Mutational analysis of a nanobody against a fungal DOMON domain

The nanobody covered a surface of a DOMON domain-containing protein from Agaricomycetes that centred on a β-strand bearing an aspartate and two phenylalanines. Loops containing small, polar and hydrophobic residues bordered this strand.

Target sequence: MQIRKSLIALLPFLSAALSQTAAPYTDPDNGITFYGVTDVVHKVTYGFVFPPDETTTEFIGEIIAPVEAKWVGVSPGGSMINNLLIVGYTNGESVVGSTRIASGYSSPQTLAGPTLTNLASTTVNETHWKWVYRCEDCTSWEGGSLDTSGTGAPAWALGEKAPSDPSDTTSTVPKHDDFGFFGIDFTEARASAKDYESWIAETA

Starting nanobody (VHH) sequence: QLQLVESGGGLVQAGGSMRLSCAASRNTANFLVGWHRQAPGKQRELVAKIYDVNTYYADSVKGRFTISRDNTKNTVYLQMNSLKVEDTAVYYCAAFKGYTRLYYWGQGTQVTVSS

Folding the sequences together gives this model.
């Protein structure tokens, strides 16, 4: 099929498959408004929301993934190297979360300091898993930090092979099968203190 | 502010090889760079992408296509081997720089694979 020149000029913006820009969405299961994307290839959703204070050390995150994604990771600070990596994977009907860091090209190792808490709307069904988490002490780590006062480009990665021991937060995670980035304006990815406090109170 | 120019397309016999080049107007070492293609009557699809040492390939081209980068020439390549008629498409180079959230496209180069 021959596309007319005027239609060809519009196609680059319609097929921006390399990366996406976060937009607000409200999860109907928990009422939380996140800022995030759904990846057009794997249909994995990555969302974030921060308390109003730009000096915050914590945030709420969400990953919604098809069950074919056996593990999913997101690095809010970008690059998978020397940044906090938040990794989730299913263990039966539950989701195991782990904070990791990689130096160079070695496998990501557990990072001490951050605390992950699963929130009540975390669920696993036959087609998808949803991981809703509070990440405390997650905006700084040895050798880096997440600047929430401006724009950023979180990195994501996922794998279609399960971790070696899904019940273990320290499990070896196989090499990713795909990776990418999305853009986010962290100054817009905020909620009122009242809303944020009500959301983190509903733990799994 | 970043310009991308694709080259190297043309007519090739099925089973043959071809290398596409994506020349950038400046260094793209910190960009996610990808090759997309649009076949007649189809939507544009990602073929391959590269960021740092990480690469990804669509299933339809795995084992046949290789994406690579030469930062001294500001150029990203797509080596296409074992070409099939189904690979006939306009091939586009694209680049994304996350901190600026800017997305750049080239104008495309035609690849035609004849049986």

All structures were computer-generated, and effects on binding were predicted from them rather than measured. Residues were numbered sequentially along each chain, not by an antibody scheme. Each variant added one mutation to the best design so far, termed the incumbent, and was compared with it.

1. G98P, in CDR3, came out ahead of the starting design in the prediction. The glycine had only grazed target G152 and A153, whereas the proline lay against target F181. Binder F96 also gained contact with target L18, and binder Y103 formed a hydrogen bond to the backbone of target S19. Proline adds a nonpolar ring and restricts the backbone, so it may have both covered F181 and steadied the loop. This variant became the incumbent.

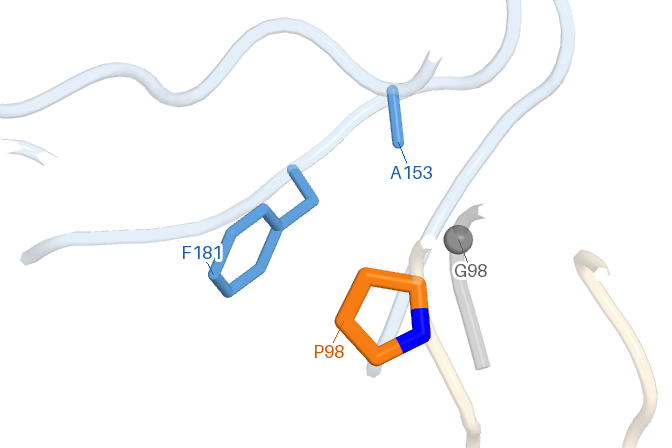
G98P beside target A153 and F181, with the old side chain in gray, the new one in orange and target residues in blue. Dashes in these pictures mark polar contacts in a single prediction; the text counts only contacts that most of the models share.

2. A95W, also in CDR3, left predicted affinity about the same. The alanine had made marginal contact with target L18. The much larger tryptophan found no stable partner on the target, and the binder shifted its position. The added hydrophobic bulk apparently supplied no useful interface, and A95 was retained.

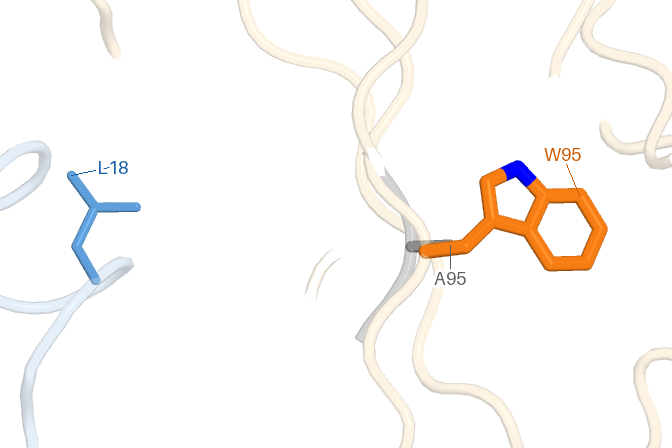
A95W shown with target L18.

3. With Y99A in CDR3, predicted affinity rose. The tyrosine had only brushed target A153, and the alanine made no persistent contact. The gains lay elsewhere, as binder R44 met target A16 and binder A94 met target L18. Removing a large, little-used ring may have let the nanobody settle closer to that target loop. Y99A was carried forward with G98P.

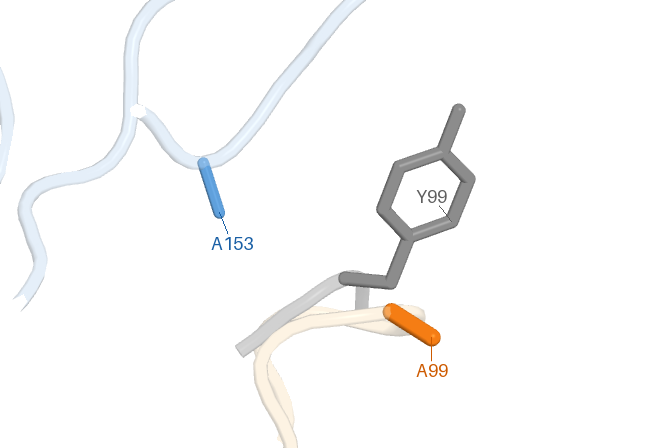
Y99A shown with target A153.

4. The CDR2 variant Y51V was predicted to bind far more weakly. The tyrosine had spanned F179 and F181 on the target's central strand, but valine reached only F179. Alternate residues of a strand point to the same side, and a short, branched side chain was probably unable to cover this aromatic pair. The incumbent kept Y51.

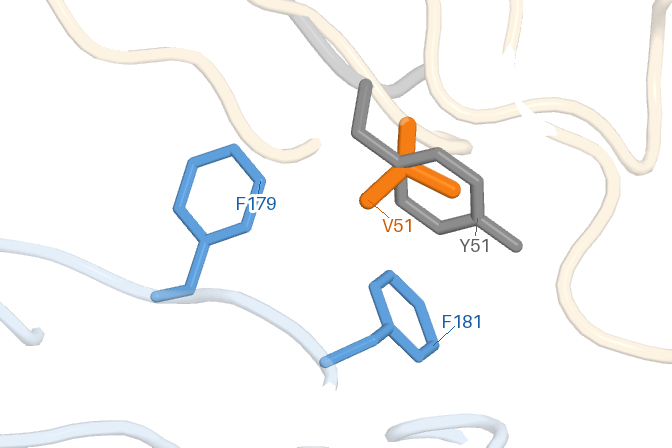
Y51V beside target F179 and F181.

5. Y103W, in CDR3, was expected to hurt binding. The tyrosine had rested against target A17, L18 and S19 and formed hydrogen bonds to the backbone of the last two. Tryptophan maintained none of these contacts. Binder H36 and R44 also lost their hold on target A16, including a hydrogen bond from H36 to its backbone. The larger indole seemed to fit poorly against this loop, and the mutation was dropped.

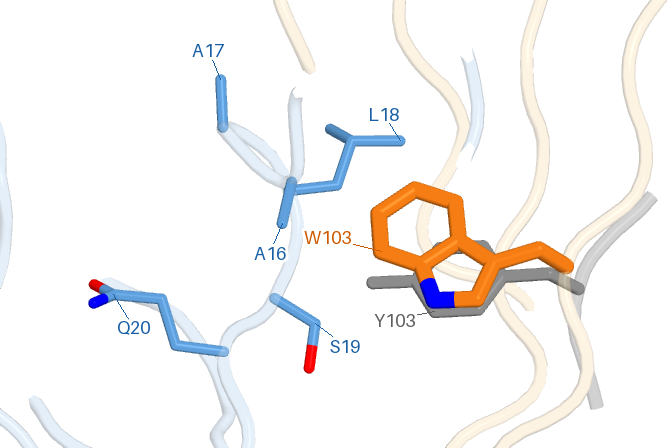
Y103W with target A16, A17, L18, S19 and Q20.

6. Y56H, in CDR2, came out level with the incumbent in the prediction. Histidine preserved the tyrosine's contact with target D178 and added a hydrogen bond to it. However, contacts from binder H36 to target A16 and from binder A94 to target L18 disappeared. The gain and the losses may have offset each other, and Y56 stayed.

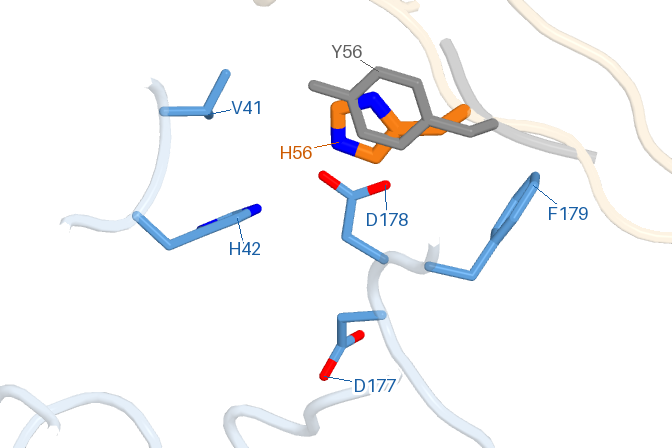
Y56H with target V41, H42, D177, D178 and F179.

7. K49Y, in CDR2, caused a large fall in predicted affinity. The lysine had formed a salt bridge with target D178 while lying against target F179 and donating a hydrogen bond to its backbone. The variant could not be placed reliably on the target, so its contacts were unknown. Loss of the positive charge opposite D178 was a plausible cause, as was the bulk of the ring. The incumbent was unchanged.

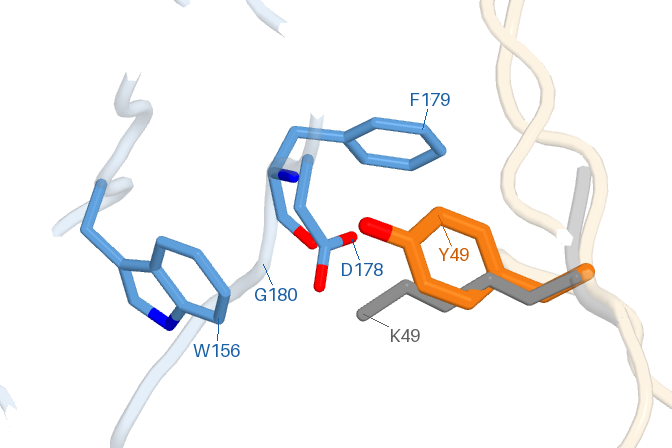
K49Y laid onto the earlier design's pose, with target W156, D178, F179 and G180.

8. The CDR2 mutation V53I was expected neither to help nor to hurt. Both valine and isoleucine leaned against target Y105, and the extra carbon reached no new partner. Either branched hydrophobic residue appeared adequate beside this ring, and V53 was kept.

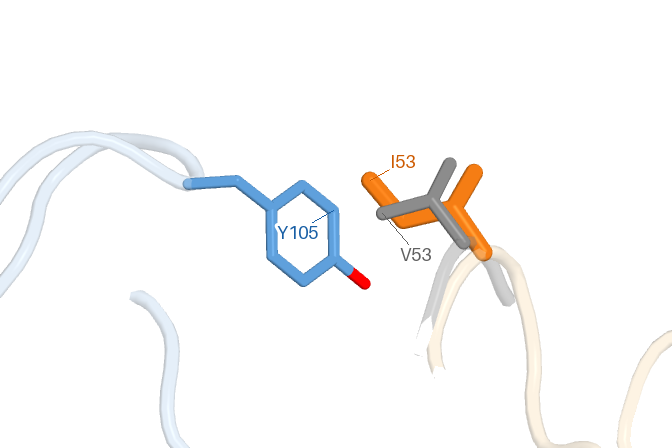
V53I beside target Y105.

9. K49F, in CDR2, came out far behind in the prediction. As with tyrosine, no dependable binding arrangement emerged. A phenylalanine side chain can supply neither the salt bridge to target D178 nor the hydrogen bond to the backbone of target F179. Together, the two variants suggested that this position needed lysine's flexible, charged side chain despite its aromatic surroundings. K49 was again retained.

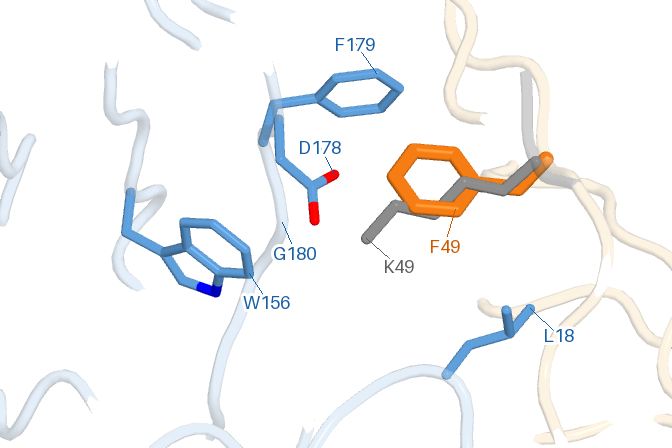
K49F laid onto the earlier design's pose, with target L18, W156, D178, F179 and G180.

10. With G34A in CDR1, the nanobody was predicted to bind more weakly. The glycine had lightly touched target L18, whereas the alanine had no lasting target contact and the binder moved. Binder W105 gained contact with target L14, but binder H36 and R44 lost their interactions with target A16. Even a methyl group may have been too much for the space available, and the mutation was not kept.

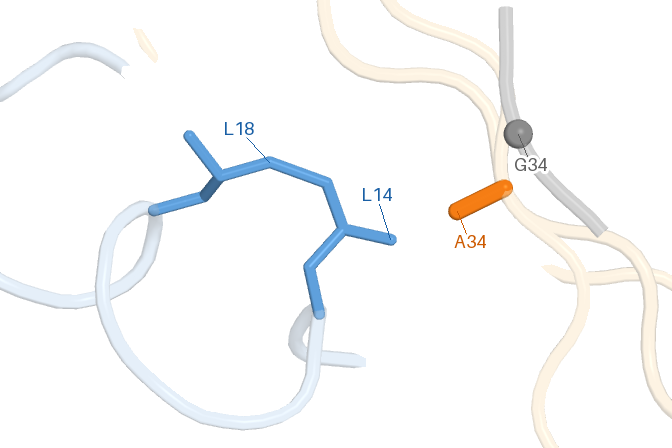
G34A shown with target L14 and L18.

11. N54D, in CDR2, made no appreciable difference to predicted affinity. Aspartate kept the asparagine's hydrogen bond to target H176 and its contact with target F179, although it no longer nestled against the histidine. These similarly shaped polar residues seemed to serve about equally well despite the difference in charge. The incumbent retained N54.

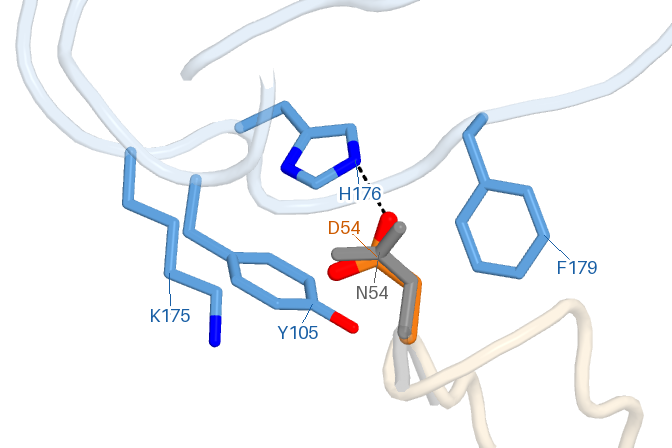
N54D with target Y105, K175, H176 and F179.

12. Y103E, in CDR3, was expected to help binding. Glutamate kept the hydrogen bonds to the backbone of target L18 and S19 and still lay against L18, while giving up the tyrosine's packing with A17 and S19. Binder R101 gained a hydrogen bond to target T151 and contact with G152, and binder W105 lost contact with target F13. Considered alongside Y103W, this suggested that bonding to the loop's backbone mattered more than aromatic surface, a role that suits a flexible hydrogen-bond acceptor. The variant became the incumbent.

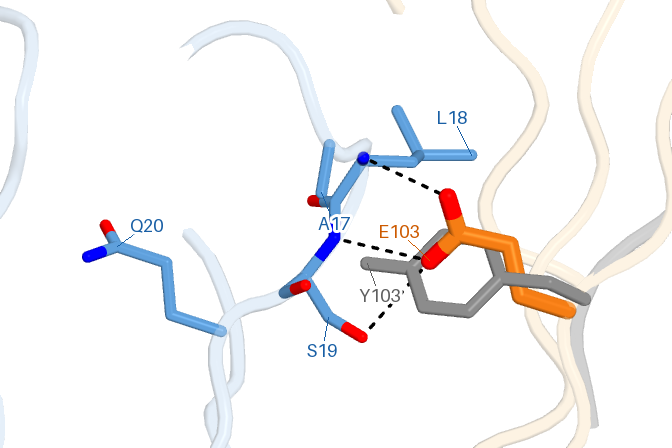
Y103E with target A17, L18, S19 and Q20.

13. The CDR3 variant R101V was predicted to bind more tightly. Arginine had contacted target T151, G152 and A153, with a hydrogen bond to T151. Valine lost that bond and touched only T151 and G152, but binder F96 now reached target A153 and binder V53 gained contact with target Y105. A compact side chain may have suited this loop of small residues and left more room for F96. R101V was carried forward.

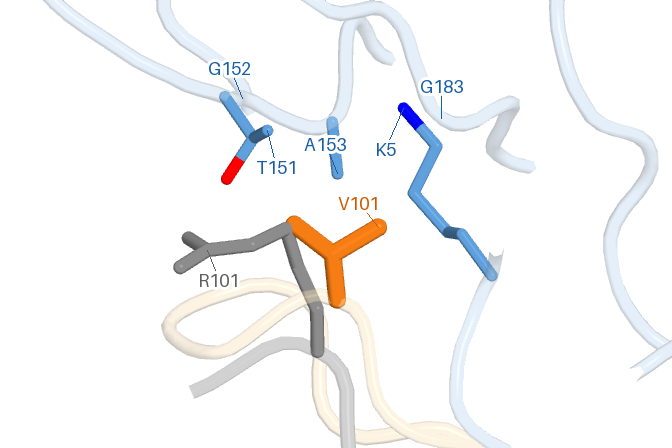
R101V with target K5, T151, G152, A153 and G183.

14. After the CDR3 mutation F96Q, predicted affinity fell sharply. The phenylalanine had contacted target L18, S19, A153 and F181, bridging two loops and the central strand. Glutamine stayed against L18 and formed hydrogen bonds to S19 and its backbone, but no longer reached A153 or F181. The nanobody shifted, with binder L32 gaining target F179 while binder A94 lost target L18 and binder V101 lost target G152. The new polar bonds apparently could not replace the ring's broad nonpolar contact, and F96 was kept.

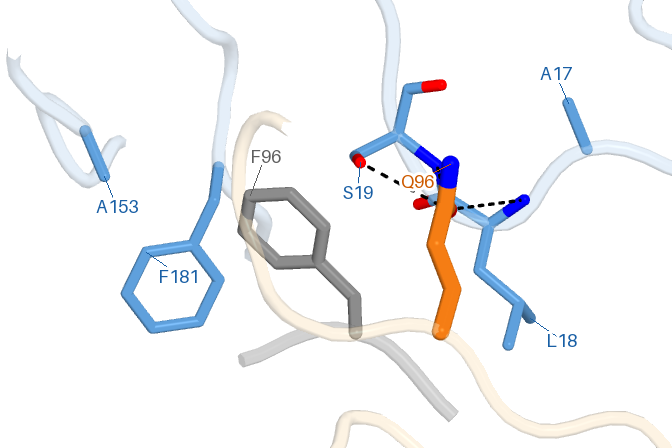
F96Q with target A17, L18, S19, A153 and F181.

15. F96V, at the same position, came out far behind the incumbent in the prediction. Of the phenylalanine's partners, valine retained only target L18. Binder L32 also parted from target F181, as did binder V101 from target G152. Since both a polar and a small hydrophobic replacement fared poorly, the size and shape of the ring probably mattered beyond hydrophobicity alone. The incumbent stood.

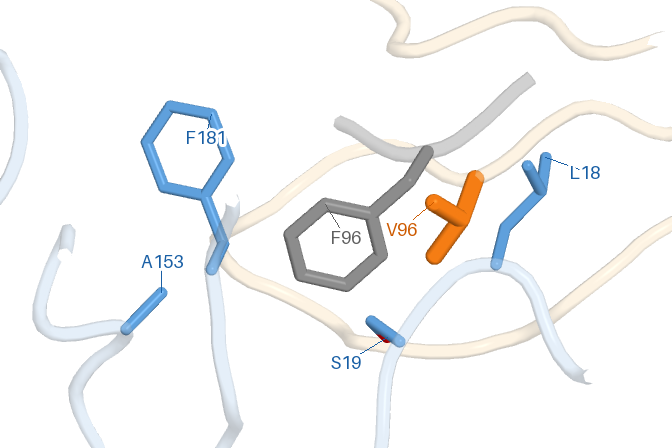
F96V with target L18, S19, A153 and F181.

The best design overall combined G98P, Y99A, R101V and Y103E, all in CDR3. It was predicted to bind far more tightly than the starting nanobody, and its interface was modelled with confidence.

Final sequence: QLQLVESGGGLVQAGGSMRLSCAASRNTANFLVGWHRQAPGKQRELVAKIYDVNTYYADSVKGRFTISRDNTKNTVYLQMNSLKVEDTAVYYCAAFKPATVLEYWGQGTQVTVSS

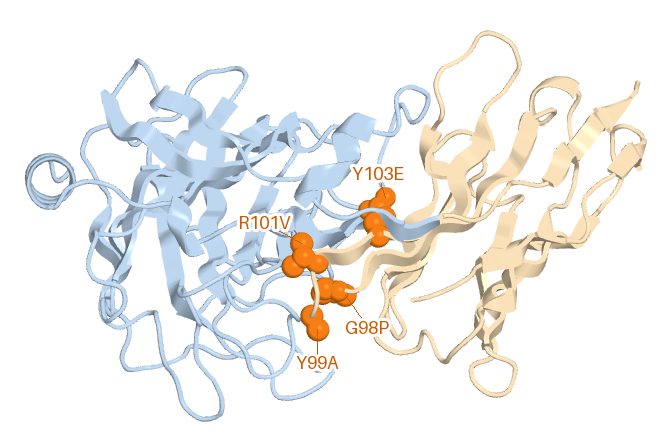
The whole final complex, with the target in pale blue, the binder in pale orange and side chains that differ from the start as orange spheres.

Against this target, the predictions favored a binder that matched both the charge and the aromatic face of the central strand. This meant a lysine at binder position 49 opposite target D178, a tyrosine at 51 across target F179 and F181, and a phenylalanine at 96 linking target F181 to L18, S19 and A153. Binder L32 and P98 added nonpolar cover over F181.

Toward the target's loops, the predictions favored a glutamate at binder position 103 to bond with the backbone of target L18 and S19, a compact valine at 101 beside target T151 and G152, alanine at 99 and glycine at 34. Binder positions 53, 54 and 56 tolerated the similar residues tried, and tryptophan at 95 brought no gain. The changes to avoid, as predicted, were an aromatic ring in place of K49, loss of the ring at 51 or 96, and added bulk at 34 or 103.